An arginine on one of the target's helices offered a binder two kinds of contact: a charged tip for pairing with an acid and a long stem for hydrophobic packing. It belonged to a DUF1330 domain-containing protein from a Flavobacteriales bacterium, and the binder was a helical miniprotein of 91 residues. Nothing was tested at the bench, so all structures and effects on binding were model predictions.

Target sequence: MKAFGIFDVLSIHDEEGMARYREQVVPVVERFGGRYVAVGGPLEPVEGAERPTFPVIIEFPDMDCARAWYGSAEYAELKDLRHRSAHTQAYFLQAII

Starting binder: SRRLRRLRAIVRILKRLLRRSRMADVEALRESAEYLERRVDQGDDSPFVVFSLEMLVAIYEVRNRRRRRRGGRRSREDEEEEREIRRLLRA

Predicted complex (target, then binder):
């Protein structure tokens, strides 16, 4: 069953760091079977008081691929760079399809 | 401003590349690029607009390489524009 990595970028305080992150992150995600399906928008809020700031959704073939990517040596340096450059929240969500 | 001019140049090049691309899901990327162009034309140069545009370029590059035909099929125009967009991203 497919899995989603659901990220929200709440703020960016080091734009150069995020530029370096984006230079490398897409091919790394794709090496683990991931596919970007949404990047920030267009975003249309429809209800509720809480809403995402800049949502990013990555589809993986299954939860194991998502975990393998997130815990991989290939992503580790990029993950650290993202943590130093932006404030984010994230979780993995298993699909029912 | 110099930042807005740079972003406008990047999005315009990206739109031309997407227009010529044969990747299967290019329409969604084109719509996102048009959205970002509108934001930039309205003076929005926030870190989020910058990051969004940079991510779209990165996604284009990865997906276009996967779907590009063998070597001799890449046009000189595409090569030149891909180099220019990378230069502008580094400026």
């Amino acid at each position: 069953m497919k899995a989603f990595g659901i990220f929200d970028v709440l703020s960016i305080h080091d734009e150069e760091g995020m530029a370096r992150y984006r230079e490398q992150v897409v091919p790394v995600v794709e090496r683990f079977g991931g596919r970007y399906v949404a990047v920030g928008g267009p975003l249309e809020p429809v209800e509720g008081a809480e809403r995402p700031t800049f949502p990013v959704i990555i589809e993986f073939p299954d939860m194991d691929c998502a975990r393998a990517w997130y815990g991989s040596a290939e992503y580790a340096e990029l993950k650290d760079l993202r943590h130093r450059s932006a404030h984010t929240q994230a979780y993995f969500l298993q699909a029912i399809i | 401003s110099r930042r807005l001019r740079r972003l406008r140049a990047i999005v315009r090049i990206l739109k031309r590349l997407l227009r010529r691309s044969r990747m299967a899901d290019v329409e969604a990327l084109r719509e996102s690029a048009e959205y970002l162009e509108r934001r930039v034309d309205q003076g929005d140069d926030s870190p989020f607009v910058v990051f969004s545009l940079e991510m779209l370029v990165a996604i284009y590059e990865v997906r276009n390489r996967r779907r590009r035909r063998r070597g001799g099929r890449r046009s000189r125009e595409d090569e030149e524009e891909e180099r220019e967009i990378r230069r502008l991203l580094r400026a």

That arginine was the target's Arg22. It lay beside a largely hydrophobic surface that included Ile12, Val26, Tyr36, Val39 and Phe54, bordered by Glu15, Glu30 and Arg35. The binder laid its third helix across this site. In each round a script edited the working design, the best binder so far, beginning with the starting sequence.

The first round combined P47Q and R66E. On the binder's third helix, Pro47 had packed against the target's Ile12 and Glu15, and Arg66 had formed a salt bridge with the target's Glu30. The binder bearing both edits was predicted to stick about as well as the working design, which stayed. Gln47 hydrogen-bonded to Glu15, while Glu66 faced a like charge. Either these changes offset each other or neither mattered much.

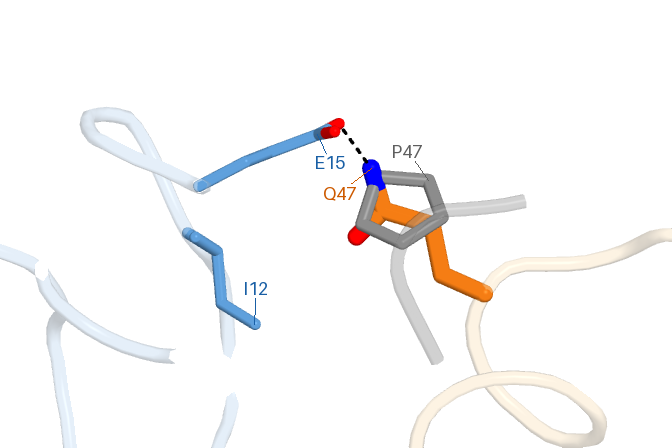
P47Q beside target Ile12 and Glu15, with the old side chain gray, the new one orange and target residues blue. In every panel, a dashed line is a polar contact in that particular model; the text follows the consensus of the predictions, so the two can differ.

Next came P47D and S52A, replacing the same proline and a serine that rested on the target's Phe54. Put simply, the pair made the modelled binder stick less tightly, and it was dropped. Ala52 still touched Phe54, but Asp47 put a negative charge near the target's Glu15, which lost its salt bridge to the binder's Arg3. Repulsion was a plausible cause.

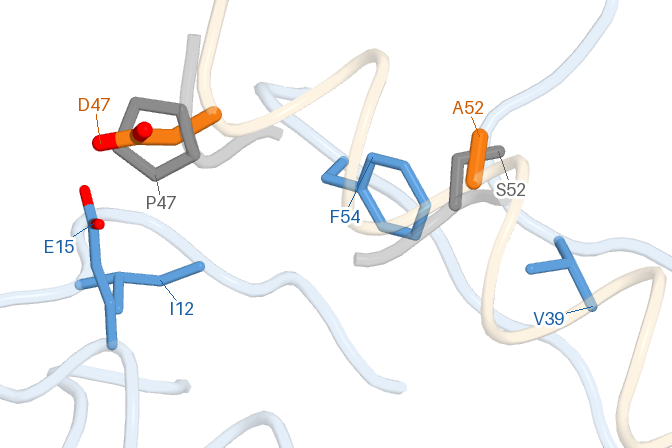
P47D and S52A with target Ile12, Glu15, Val39 and Phe54.

Round three made F51E, M55E and R63K. Phe51 had covered the target's Ile12, Met18, Tyr21, Arg22 and Phe54, and Met55 its Arg22, Val25, Val26, Tyr36 and Val39. Arg63 had hydrogen-bonded to the target's Tyr36 backbone. The edits were predicted to disfavor complex formation strongly and were discarded. No reliable pose emerged, possibly because burying acids against hydrophobic residues strips away their water with little compensation.

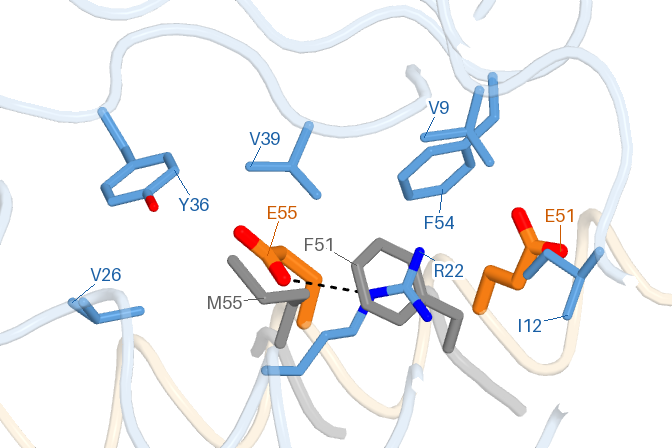
M55E and F51E with target Ile12, Arg22, Val26, Tyr36, Val39 and Phe54.

Round four paired E54D with R63M. The binder's Glu54 had packed and formed a salt bridge with the target's Arg22, while Arg63 had held the Tyr36 backbone despite the like charge of the target's Arg35 nearby. Incorporating both reduced predicted affinity, so neither stayed. Asp54 kept its bridge, but Met63 found no stable partner, and the binder's Asp25 lost its bridge to Arg35. Those polar links may have outweighed any relief from repulsion.

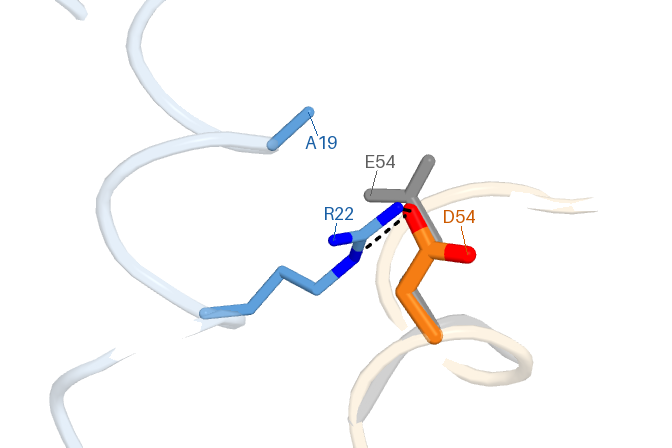
E54D beside target Ala19 and Arg22.

Round five tried S32L and F48H. Ser32, on the second helix, had grazed the target's Gly41 and Pro42, and Phe48 had lain across its Val9 through Ile12, Thr53 and Phe54. This binder was predicted to stick far better and became the working design. His48 packed less widely but hydrogen-bonded to the target's Val9 backbone, something a phenylalanine ring cannot do. Leu32 made only slight contact, while the binder's Ser52 gained a hydrogen bond to the target's Val39 backbone. The new bonds may have seated the helix better, though neither edit was tested alone.

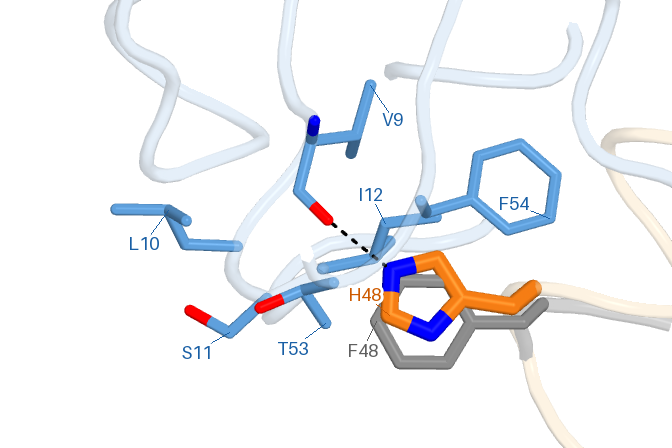
F48H with target Val9, Leu10, Ser11, Ile12, Thr53 and Phe54.

Round six applied H48F and E54D, replacing the histidine bonded to the target's Val9 and the glutamate paired with its Arg22. Together they loosened predicted binding and were set aside. Phe48 recovered its broad packing without the hydrogen bond, and this time Asp54 lost the salt bridge. That fitted a preference for histidine, but the shorter acid could also have been responsible.

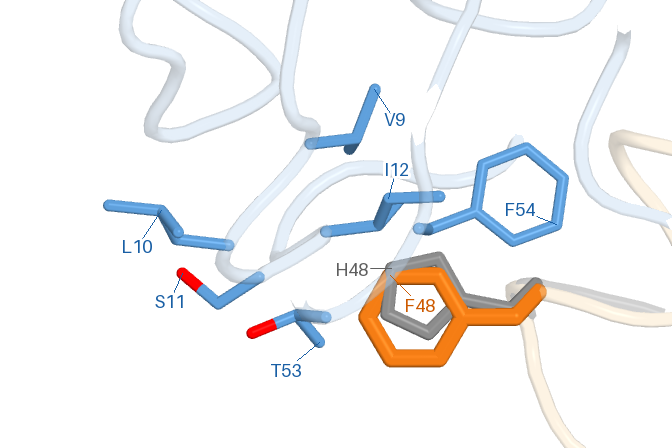
H48F with target Val9, Leu10, Ser11, Ile12, Thr53 and Phe54.

A58V, V62I and R63K followed. Ala58 had touched the target's Val26, Val62 its Val26, Pro27 and Glu30, and Arg63 its Tyr36 backbone. In the model, the trio strongly disfavored complex formation and was rejected. Val58 reached Arg22, but Ile62 lost Glu30, Lys63 held nothing steadily, and the binder's Ile59 came off Val26. The added bulk may have wedged the helices apart.

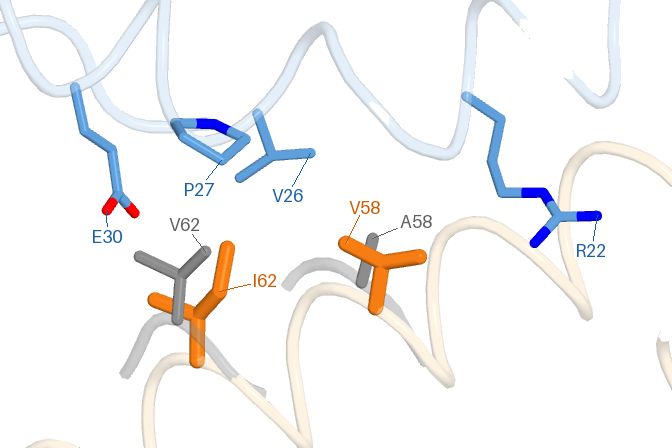
V62I and A58V with target Arg22, Val26, Pro27 and Glu30.

Round eight made F51E, M55V and R63E, changing the two hydrophobic residues spanning the target's Ile12 to Val39 and the arginine at its Tyr36. Predicted affinity fell sharply, and the working design stood. The complex had no dependable pose. Valine kept position 55 nonpolar, but its shorter reach, the acid at 51 and the charge reversal at 63 could each have contributed.

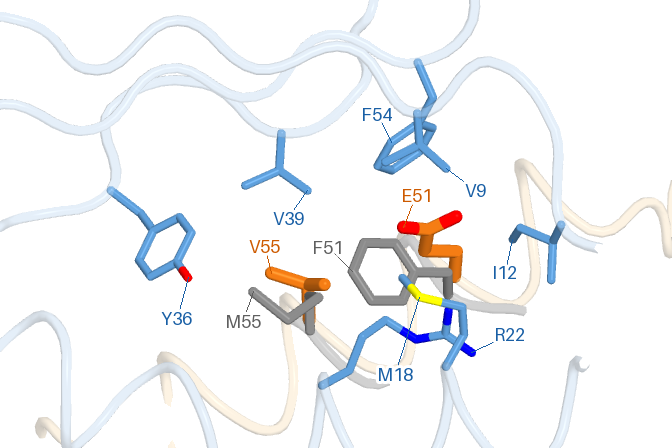
F51E and M55V with target Ile12, Met18, Arg22, Tyr36, Val39 and Phe54.

Round nine introduced I59A and V62M. Ile59 had packed on the target's Val26, Tyr36 and Val39, and Val62 on its Val26, Pro27 and Glu30. The resulting binder was expected to stick far worse and was dropped. The model could not place it with confidence; alanine may have left a hollow while methionine crowded the neighboring spot.

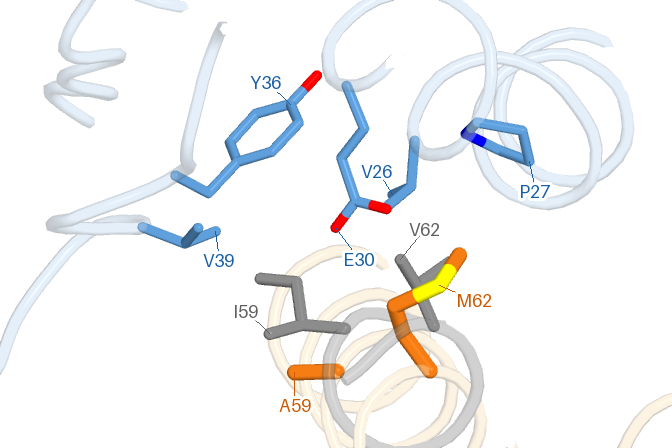
V62M and I59A with target Val26, Pro27, Glu30, Tyr36 and Val39.

Round ten brought L32F, S52F and A58I. Leu32 had brushed the target's Val39 and Gly41, Ser52 had bonded to its Val39 backbone, and Ala58 had touched its Val26. In short, the modelled binder held much less tightly, and nothing was kept. No convincing pose was found. Every replacement was larger, so crowding was a reasonable guess.

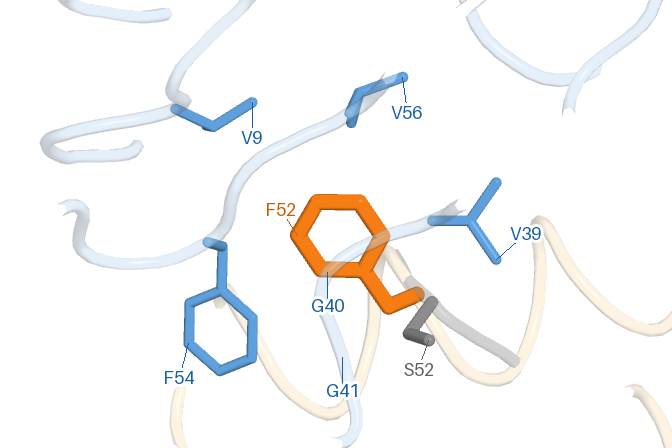
S52F with target Val9, Val39, Gly40, Gly41, Phe54 and Val56.

Round eleven combined S52G and M55D, removing the serine's bond to the target's Val39 and the methionine's packing around its Val26 and Tyr36. The pair was predicted to disfavor complex formation and was not retained. Gly52 only grazed the target's Phe54. Asp55 gained a salt bridge to Arg22 but left Val25, Val26 and Tyr36, suggesting that an ion pair was poor compensation for hydrophobic coverage.

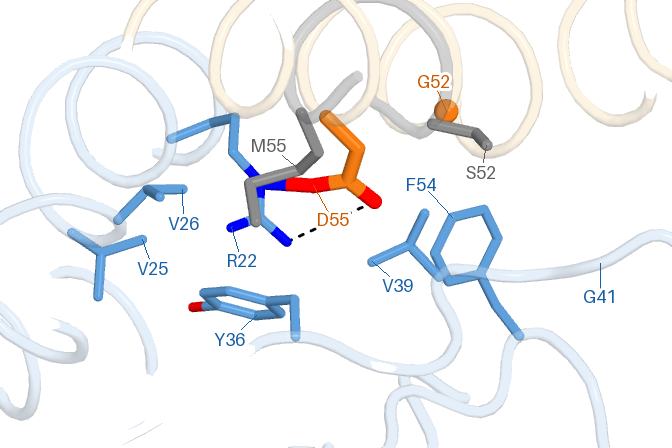
M55D and S52G with target Arg22, Val25, Val26, Tyr36, Val39 and Phe54.

Round twelve made P47M, A58V and R66E, where the old residues had met the target's Ile12 and Glu15, its Val26, and its Glu30, respectively. Incorporating them greatly reduced computed affinity, and they were abandoned. Met47 kept only Ile12, Val58 stayed on Val26, and Glu66 bridged to the target's Arg35 while facing Glu30. The binder's His48 lost its bond to Val9. Since R66E had been tolerated in round one, suspicion fell more on the other edits.

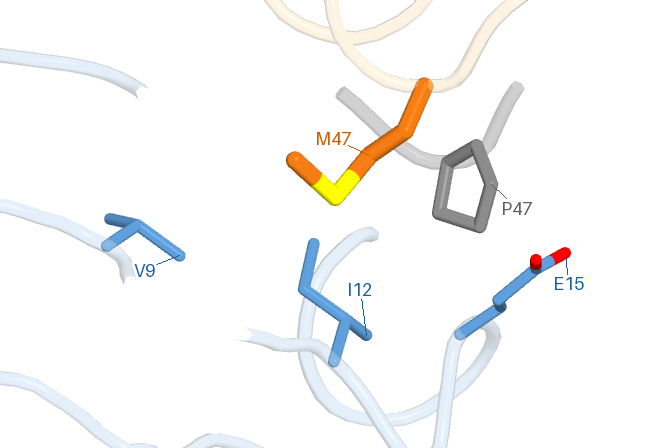
P47M with target Val9, Ile12 and Glu15.

Y35T, P47Y and V62I came next. The binder's Tyr35 had rested on the target's Gly41 and Pro42, Pro47 on its Ile12 and Glu15, and Val62 around its Val26. This variant was predicted to stick far worse and went no further. Without a trustworthy pose, contacts could not explain the result.

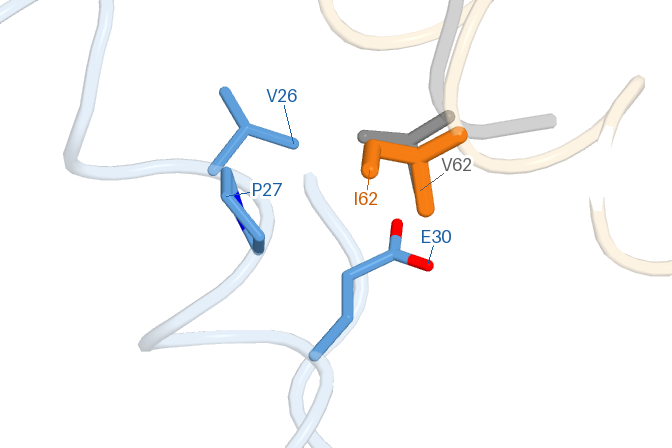
V62I with target Val26, Pro27 and Glu30.

Round fourteen tried R3N and L89E on the first and fourth helices. Arg3 had paired with the target's Glu15, and Leu89 had skimmed its Arg22. The modelled binder stuck about as before, leaving the working design unchanged. Asn3 had no lasting contact, whereas Glu89 paired with Arg22, so one peripheral salt bridge may simply have replaced another.

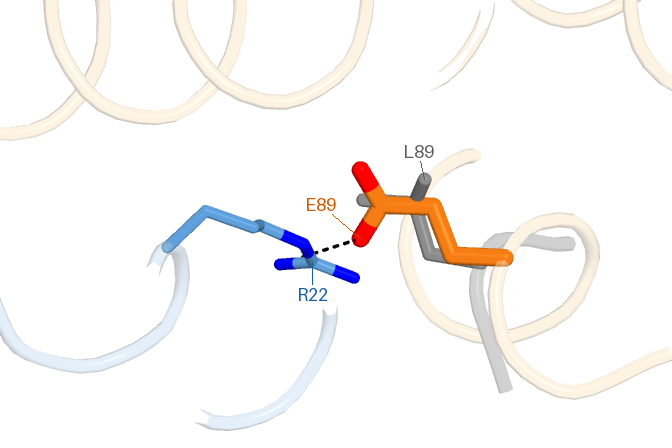
L89E beside target Arg22.

Round fifteen made E54W, M55D and I59L. Glu54 had paired with the target's Arg22, and Met55 and Ile59 had shared its Val26, Tyr36 and Val39. The set was predicted to disfavor complex formation heavily and was discarded. No pose was reliable. Tryptophan could not replace the salt bridge, and aspartate again put charge on a hydrophobic surface; both probably hurt.

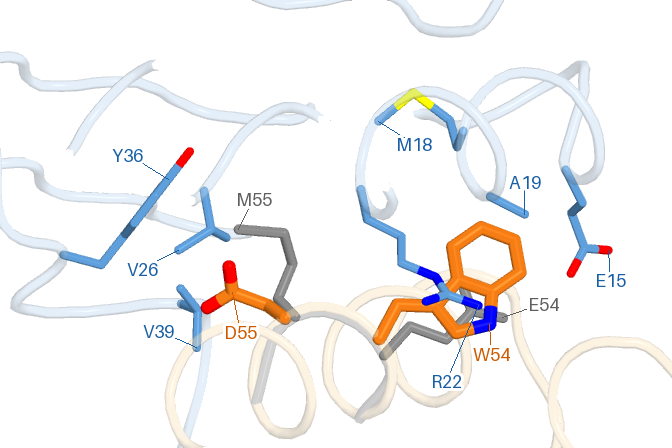
M55D and E54W, laid onto the earlier design's pose, with target Ala19, Arg22, Val26, Tyr36 and Val39.

Round sixteen combined R3L, D25R, M55A and V62I. Arg3 and Asp25 had paired with the target's Glu15 and Arg35, while Met55 and Val62 had flanked its Val26. Expected affinity dropped steeply, and none was kept. The model settled on no clear pose. Removing both ion pairs while shrinking the methionine offered several possible causes.

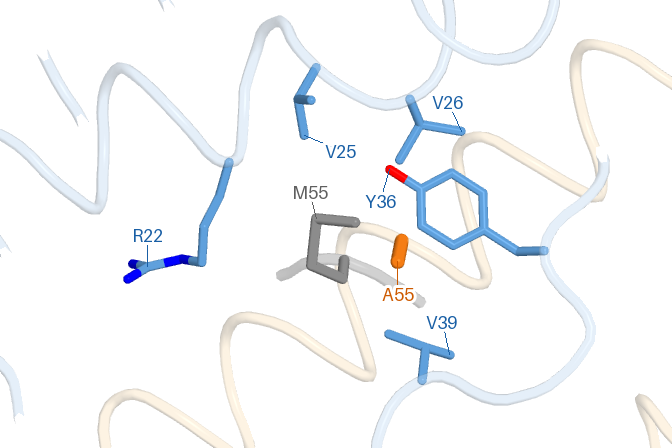
M55A with target Arg22, Val25, Val26, Tyr36 and Val39.

Round seventeen applied Y35I, P47A, S52D and E54D, whose old residues had contacted the target's Gly41 and Pro42, Ile12 and Glu15, Val39 and Phe54, and Arg22, respectively. This binder was predicted to stick far worse and was rejected. Ile35 kept Pro42, Asp52 bonded to the Gly41 backbone, and Asp54 kept its bridge. However, Ala47, His48 and Phe51 all lost the target's Ile12, suggesting that this end of the helix had shifted away.

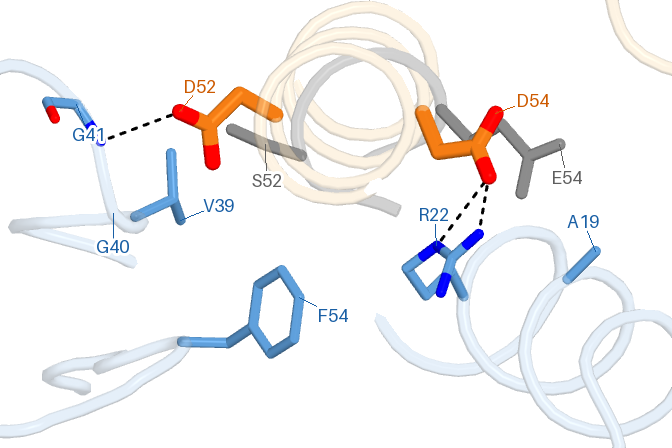
S52D and E54D with target Ala19, Arg22, Val39, Gly40, Gly41 and Phe54.

Round eighteen made R39K, R86E and L89V. Neither arginine had steadily touched the target, and Leu89 had only skimmed its Arg22. The edits tightened predicted binding, and all entered the working design. Lys39 and Glu86 had no regular target partner either, and Val89 still only grazed Arg22, so the contacts did not explain the gain.

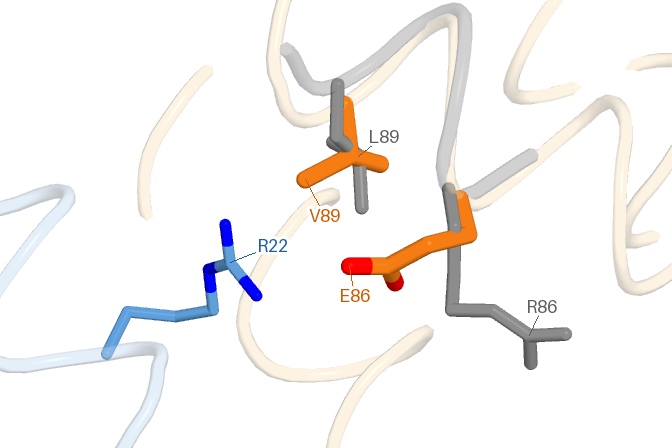
L89V and R86E with target Arg22.

Round nineteen introduced E27G, Q42A, S52G and R66Q. Glu27 and Gln42 had lacked steady target contacts, Ser52 had bonded to the target's Val39, and Arg66 had paired with its Glu30 close to its Arg35. The set was predicted to favor complex formation and was carried forward. Gly27 and Ala42 stayed uninvolved, and Gly52 gave up the hydrogen bond. Gln66 hydrogen-bonded to Glu30 without repelling Arg35, on which the binder's Arg63 now packed. Relieving that repulsion may have helped, though no edit was isolated.

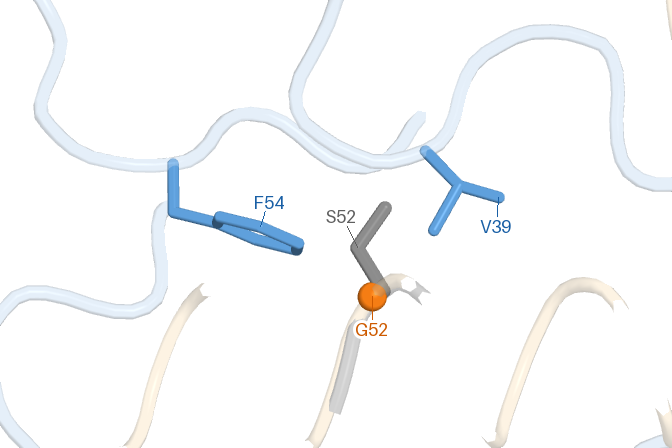
S52G beside target Val39 and Phe54.

This last working design was the best overall, with a confidently modelled interface and far better predicted binding than the start. It carried E27G, S32L, R39K, Q42A, F48H, S52G, R66Q, R86E and L89V.

Final binder: SRRLRRLRAIVRILKRLLRRSRMADVGALRELAEYLERKVDAGDDSPHVVFGLEMLVAIYEVRNRQRRRRGGRRSREDEEEEREIERLVRA

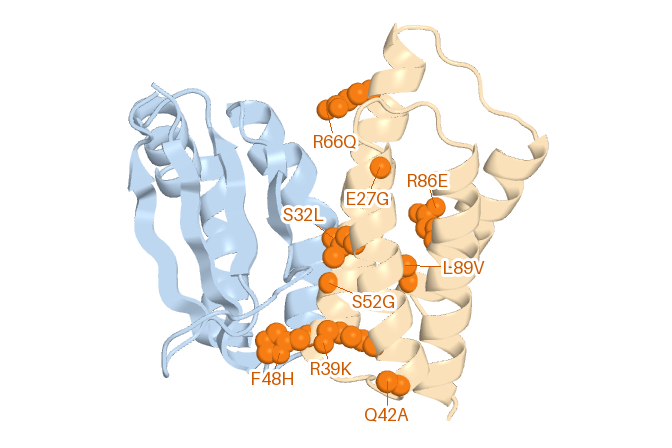
The final complex, with the target pale blue, the binder pale orange and side chains that differ from the start as orange spheres.

Taken together, the predictions favored a binder helix with a hydrophobic middle: Phe51 over the target's Ile12, Met18 and Phe54, Met55 between its Arg22 and Val39, and Ile59 and Val62 around its Val26. Polar partners framed this core, with His48 at the target's Val9 backbone, Glu54 at its Arg22, Arg63 at its Tyr36 backbone and neutral Gln66 at its Glu30. Nearby, the favored designs kept Pro47 against the target's Ile12, Tyr35 and Leu32 by its Gly41, and Asp25 paired with its Arg35. Position 52 accommodated serine or glycine, so its hydrogen bond appeared dispensable.

The predictions argued against acids at binder positions 47, 51, 52 and 55, shortening Glu54, Met55 or Ile59, replacing Arg63, and adding bulk at 52, 58 or 62. Because edits always came in groups, each preference remained an inference from combinations.